# Designing a minibinder against acyl carrier protein

The target was acyl carrier protein from Azorhizobium caulinodans: MSDIAERVKKIVAEHLGVEPEKVTENASFIDDLGADSLDTVELVMAFEEAFNTEIPDDAAETILTVGDAIKFLEKNAG

The starting design was an 80-residue helical minibinder: NFRRLLRKPVDKEEAEKYKKEYKEFDKKVRAKGEKGFRLLKGLSREEREILRAARDGELNKALANRFRRIIKEVVKKLNQ

Predicted complex (target, then binder):
Amino acid sequence: MSDIAERVKKIVAEHLGVEPEKVTENASFIDDLGADSLDTVELVMAFEEAFNTEIPDDAAETILTVGDAIKFLEKNAG
Amino acid sequence: NFRRLLRKPVDKEEAEKYKKEYKEFDKKVRAKGEKGFRLLKGLSREEREILRAARDGELNKALANRFRRIIKEVVKKLNQ
């Protein structure tokens, strides 16, 4: 629905190598999509680059699901 | 050249050993939350590529010492 949501889901599917239909807003990066610690760092960095924003490390810690990433970027991307 | 080193042949038995070492490293990083996140983010792109190669069973022996130094230094900092 939102342009940001579609872009986030594409980035997640590509970085984690998962089928797009598995990348739902409720999906946990670690528990549902199989991300490890390296993946989470690289996803956050990919989001920063794609949306021309910074995600502080303490904010990155709270981004646990795809929906969390979408909400953060909708508030902060600019 | 770093790319040339990544293209060297991979020994399957050695790669499984590096993969196990990576998995133990990942557990330690996760246990430290934000601190672990910051330390991985602070690595160079090349260092993260080496870690990824180890994770995926694609690390060749020429990079083994670099891989082990990376995880040793990160774990050292996690415990400081």

The site on the target was mostly helical. It combined hydrophobic side chains (I30, L38, V41, V44, M45, A60 and the loop residue I55), the small polar S37 and T40, and many acids (D39, E42, E48, D57, D58, E61 and the loop residue D36). The binder faced this surface with its helices 2, 3 and 4.

All structures and outcomes here were predicted, and none came from measurement. Each variant was made by mutating the best design so far and was compared with it. Residues belong to the binder unless identified as the target's.

1. D26R/R55H changed two charged residues. D26 had hydrogen bonded to the side chain and backbone of target S37 while lying near target D36, and R55 had formed salt bridges with target D36 and D39. The variant scored far below the starting design and was dropped. It could not be placed reliably on the target, so its contacts were unknown. Losing either set of polar interactions could have been responsible.

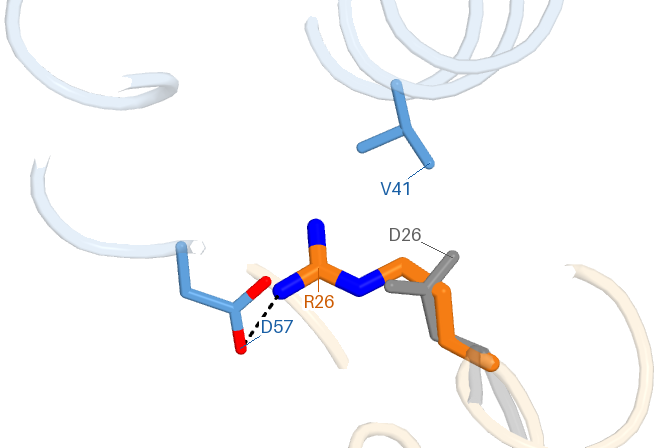
D26R is shown near target V41 and D57, with the old binder laid onto the new pose, the old side chain gray, the new one orange and target residues blue. Throughout, dashed lines are the polar contacts of just the one model drawn; the description keeps to bonds found in a majority of the models.

2. V34 and R41 were introduced into helix 3 by E34V/K41R. E34 had rested against target D57, D58 and E61, while K41 had touched target V41 and paired with target E48 and D57. The predicted effect was positive, and both mutations were carried forward. V34 touched target E61, and R41 kept the lysine's partners while adding a hydrogen bond to the backbone of target I55. Elsewhere, F37 lost contact with target D57, and R48 lost its salt bridge to target E42. Removing an acid from among acids probably eased repulsion, though arginine's extra hydrogen bonding may also have contributed.

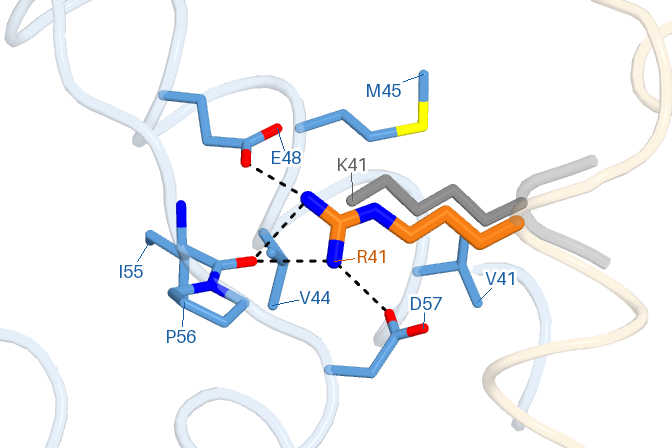
K41R is shown with target V41, E48, I55, D57 and their neighbors.

3. K17R/I71M altered residues in helices 2 and 5, neither in steady contact with the target. The variant scored about level with the best design so far and was not kept. The new side chains also stayed off the target, which probably explained the result. Small changes elsewhere, including a restored salt bridge from R48 to target E42, brought no net benefit.

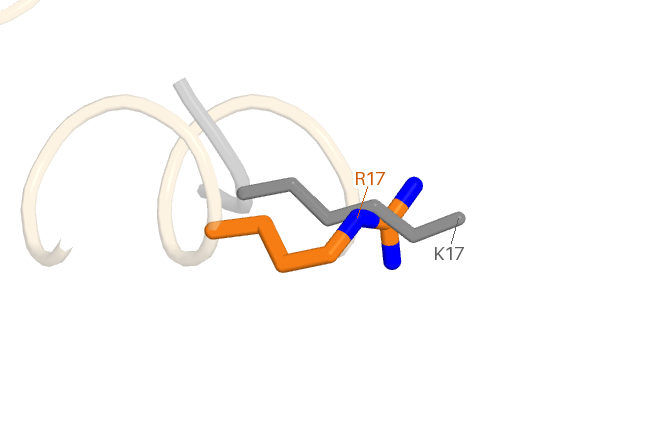
K17R is shown with no target residue close enough to draw.

4. V34N/R48F replaced the valine beside target E61 and the arginine lying across target L38 and M45. The pair was predicted to weaken binding and was discarded. N34 still touched target E61, and F48 met target L38, V41 and E42, but F37 lost target V44 and L40 lost target V41. A rigid, uncharged ring may have suited this partly acidic patch less than a flexible arginine, although the asparagine could have shared the blame.

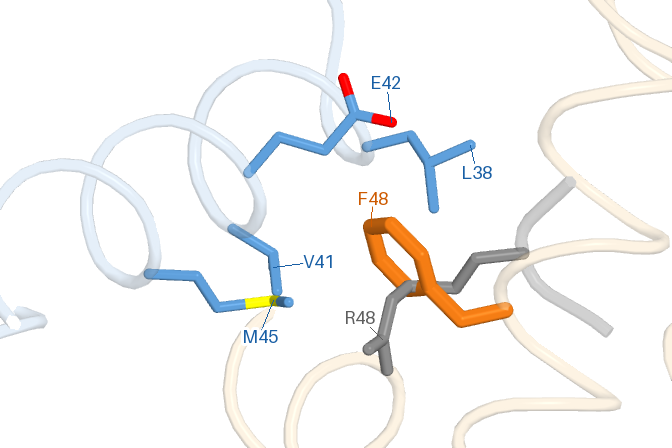
R48F is shown with target L38, V41, E42 and M45.

5. Y22F removed the hydroxyl from a helix 2 tyrosine that leaned on target D36 and hydrogen bonded to it. Predicted binding was essentially unchanged, and Y22 stayed. The phenylalanine still lay against target D36, and R52 gained contact with target L38. The hydrogen bond apparently added little, as often happens where water can stand in for a polar partner.

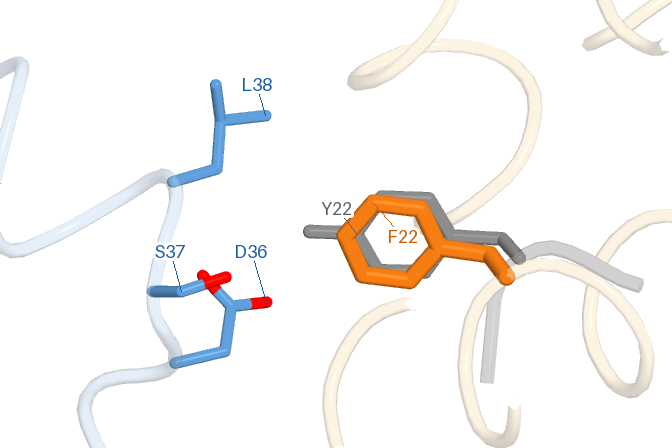
Y22F is shown with target D36, S37 and L38.

6. D26Y/F37L changed the aspartate bonded to target S37 and the helix 3 ring that covered target V41, V44 and A60. This was predicted to destabilize the complex severely, and neither mutation was kept. Y26 touched target D36 and S37 and retained the backbone hydrogen bond, but not the bond to the serine side chain. L37 reached only target S37. Uncovering the hydrophobic patch was a plausible cause, as was forcing a bulky ring into the aspartate's place.

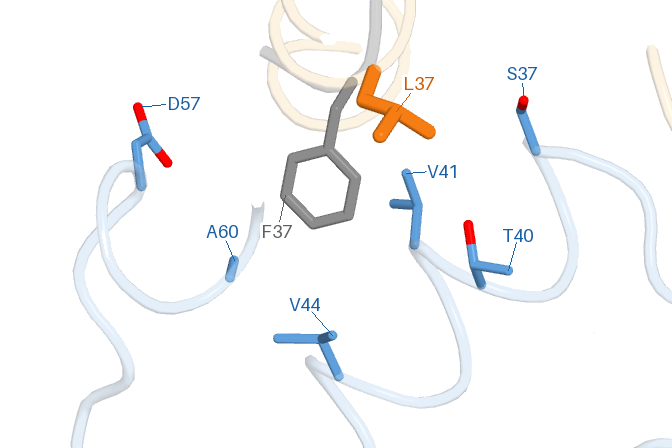
F37L is shown with target S37, T40, V41, V44, D57 and A60.

7. F37Y added a hydroxyl to that same ring over target V41, V44 and A60. The variant scored slightly above the best design so far and replaced it. Y37 kept those contacts and also reached target D57. R48 regained its salt bridge to target E42, while R41 gained target M45 but gave up its bonds to target I55 and D57. Tyrosine seemed to preserve the aromatic fit and extend it a little, with the neighboring changes partly cancelling.

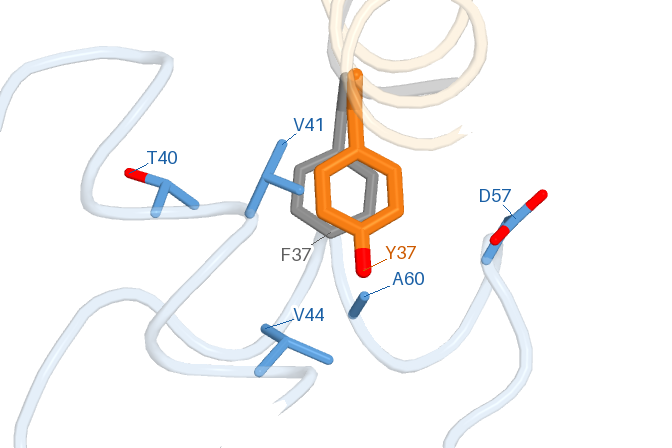
F37Y is shown with target T40, V41, V44, D57 and A60.

8. E46N neutralized a helix 4 glutamate that had no lasting contact with the target. The predicted effect was negligible, and E46 was retained. N46 did not engage the target either, although R30 came to touch target I30. Removing negative charge away from the interface seemed to offer little, even against so acidic a site.

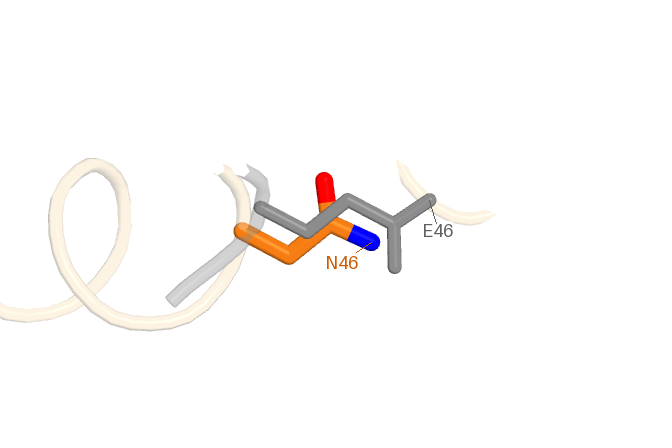
E46N is shown with no target residue within drawing range.

9. K17R/F25L/R52K combined two helix 2 positions that lacked steady target contacts with a helix 4 arginine paired with target E42. Together they were predicted to strengthen binding slightly, and all three were carried forward. R17 and L25 remained off the target. K52 kept the salt bridge and also settled against target L38 and E42, while L40 lost target V41. The lysine's closer fit was the most visible explanation, but an indirect contribution from the other mutations could not be excluded.

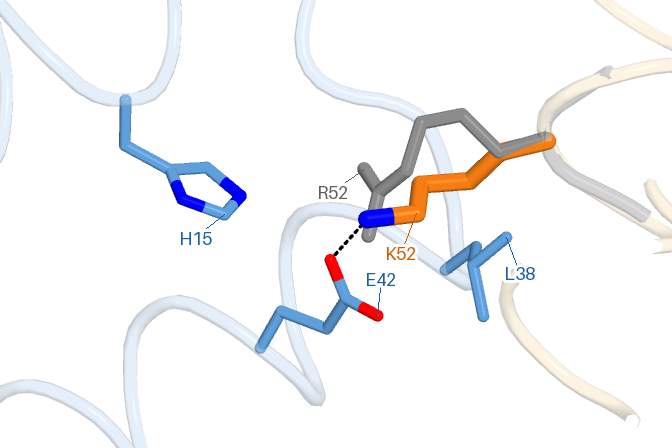
R52K is shown with target H15, L38 and E42.

10. L40F enlarged a helix 3 leucine that sat against target S37 and L38. The predicted effect was negative, so the leucine stayed. F40 touched the same residues, and V34 picked up target E61. The contacts did not explain the decline, though the ring may have fitted the space less comfortably.

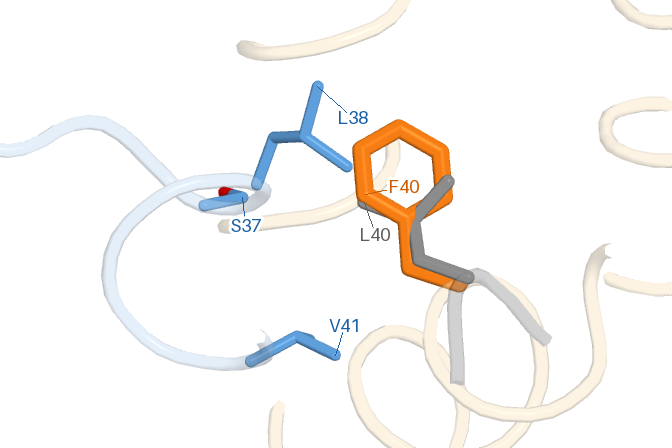
L40F is shown with target S37, L38 and V41.

11. L51Y put an aromatic ring in place of a helix 4 leucine that only grazed target L38. It scored far below the best design so far and was rejected. Y51 made fuller contact with target L38, but Y22 no longer rested on target D36, D26 lost its bond to the backbone of target S37, and V34 left target D57. The larger side chain probably gained its own contact by disturbing the fit around it.

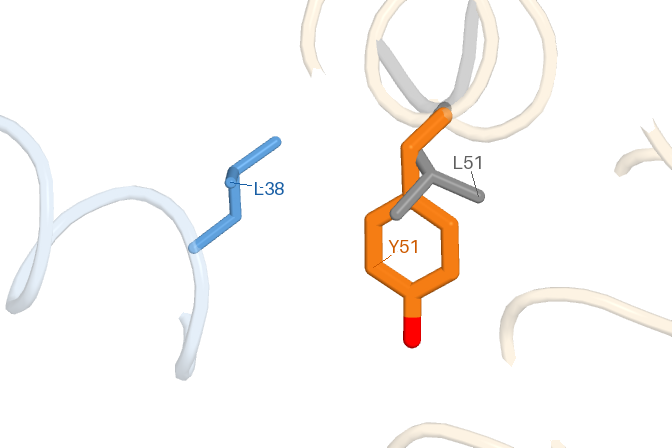
L51Y is shown with target L38.

12. D26N/R38Y/L40H changed three interface residues. D26 had hydrogen bonded to target S37, R38 had formed salt bridges with target D57 and D58, and L40 had touched target S37 and L38. The combination was predicted to weaken binding greatly and was dropped. No dependable bound arrangement emerged. Altered hydrogen bonding, a lost positive charge and a more polar residue at position 40 were all possible causes.

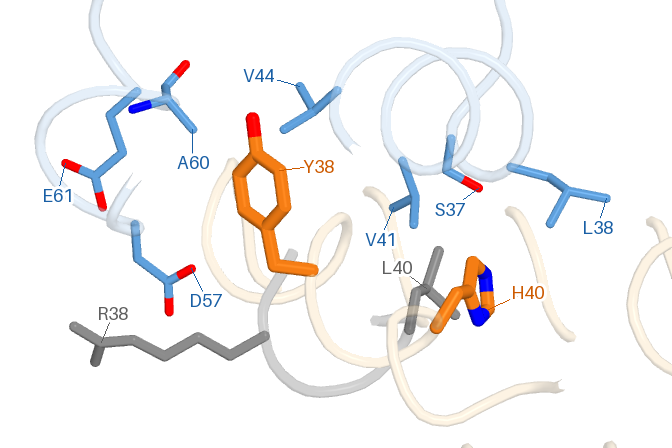
R38Y and L40H are shown with target residues including S37, L38, V41, D57 and E61.

13. Y37F took the hydroxyl back off the ring that contacted target V41, V44, D57 and A60. The predicted stability of the complex hardly moved, and Y37 remained. F37 held the hydrophobic contacts but lost target D57, while R41 recovered its bonds to target I55 and D57 and released target M45. Read alongside variant 7, this suggested that the ring mattered most and that any advantage from the hydroxyl was marginal.

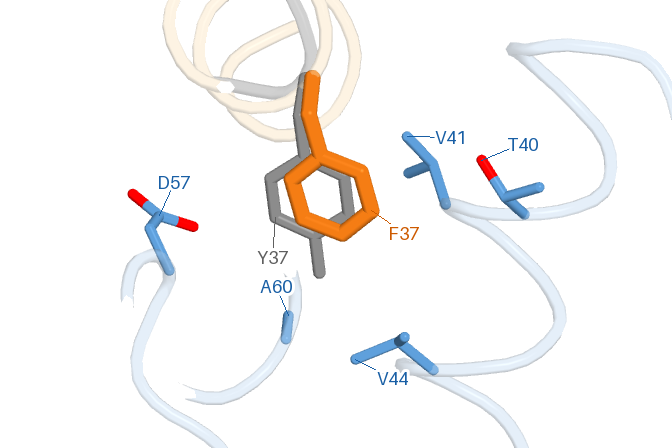
Y37F is shown with target T40, V41, V44, D57 and A60.

14. Y22F/K76R changed the tyrosine bonded to target D36 and a helix 5 lysine with no steady target contact. The predicted effect was neutral, and neither mutation was adopted. F22 lay against target D36 and L38 without the hydrogen bond, and R76 stayed off the target. As in variant 5, the hydroxyl at position 22 appeared dispensable.

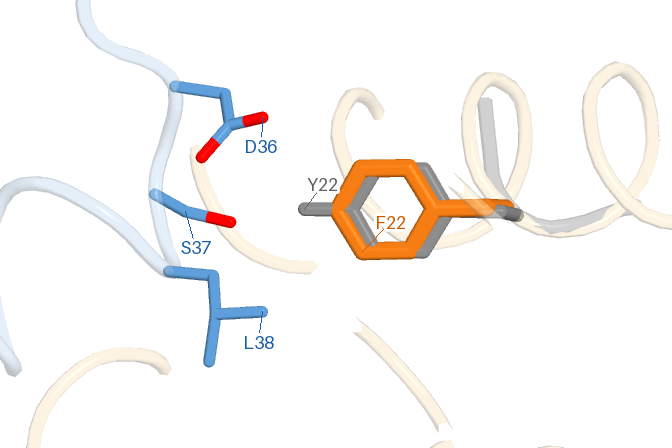
Y22F is shown beside target D36, S37 and L38.

15. R30W/L40P replaced a helix 2 arginine that lightly brushed target I30 and S37, along with the leucine against target S37 and L38. The pair was predicted to destabilize the complex and was set aside. W30 rested on target I30, while P40 only skimmed target V41. The binder shifted, bringing V34 and K35 against target L64 and taking Y37 off target V41. Proline, which lacks a backbone hydrogen bond donor, may have distorted helix 3, but the tryptophan could also have driven the shift.

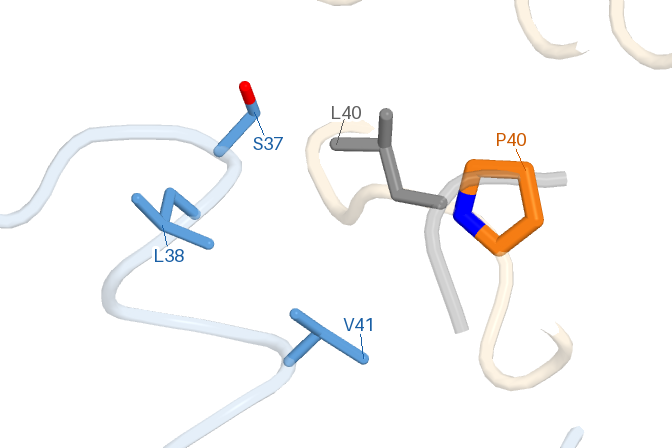
L40P is shown with target S37, L38 and V41.

16. V29M lengthened a helix 2 side chain that touched target S37. The variant scored on a par with the best design so far, so V29 was kept. M29 made only glancing contact with that serine. D26 and V34 gained contacts with target D36 and E61, respectively, and R38 lost its salt bridge to target D58. Close packing at position 29 did not appear essential.

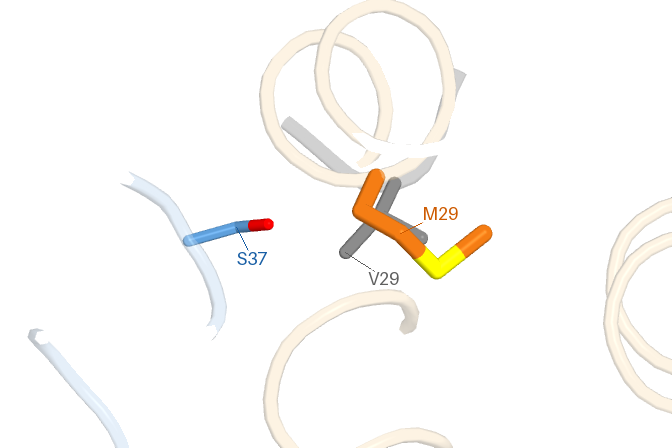
V29M is shown with target S37.

17. L51N made a polar residue of the leucine at the fringe of target L38. The predicted effect was strongly negative, and L51 was retained. The binder had no reliable placement on the target, leaving no contacts to interpret. Since tyrosine had also fared badly here, leucine's size and hydrophobicity may have helped hold the binder's helices in the arrangement the site required.

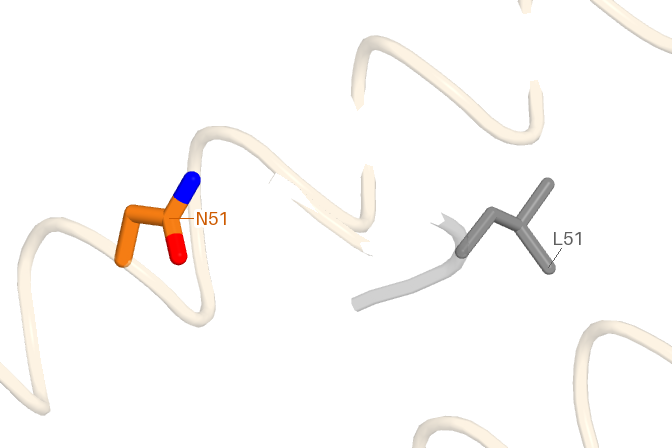
L51N is shown with the old binder laid onto the new pose and no target residue close enough to draw.

The best design overall was variant 9, which carried K17R/F25L/E34V/F37Y/K41R/R52K. It scored far above the starting design, and its interface was predicted with confidence.

Its sequence was: NFRRLLRKPVDKEEAERYKKEYKELDKKVRAKGVKGYRLLRGLSREEREILKAARDGELNKALANRFRRIIKEVVKKLNQ

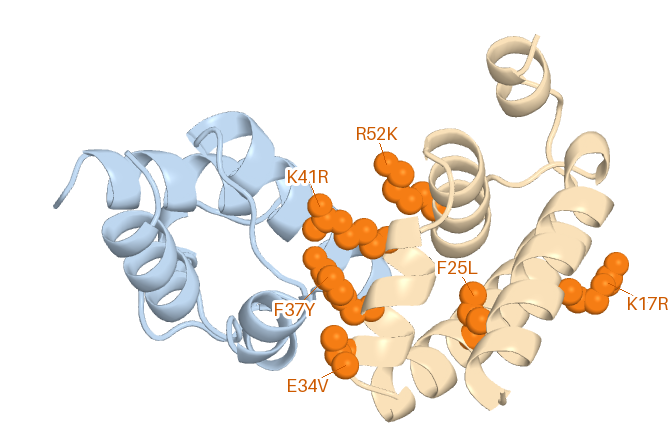
The whole final complex is shown with the target pale blue, the binder pale orange and the side chains that differ from the start as orange spheres.

Against this target, the predictions favored hydrophobic contacts surrounded by positive charges. An aromatic ring at position 37, either tyrosine or phenylalanine, covered target V41, V44 and A60, and leucine was preferred to phenylalanine at position 40, beside target S37 and L38. Long basic side chains met the acids: R38 paired with target D57 and D58, R41 with target E48, R48 and K52 with target E42, and R55 with target D36 and D39. Several also lay against target L38, V41 or M45, so their length probably served as well as their charge.

The favored design also had a neutral valine at position 34, facing the target's acidic cluster, and a ring at position 22, where the hydroxyl was optional. It kept D26 hydrogen bonded to target S37 despite the like charge nearby. Every variant that replaced D26 scored far lower, although each carried other mutations. The predictions argued against bulky or polar replacements for L51, however slight its target contact, and less directly against proline in helix 3 or removing the interface arginines. Changes confined to positions without target contacts brought no predicted benefit.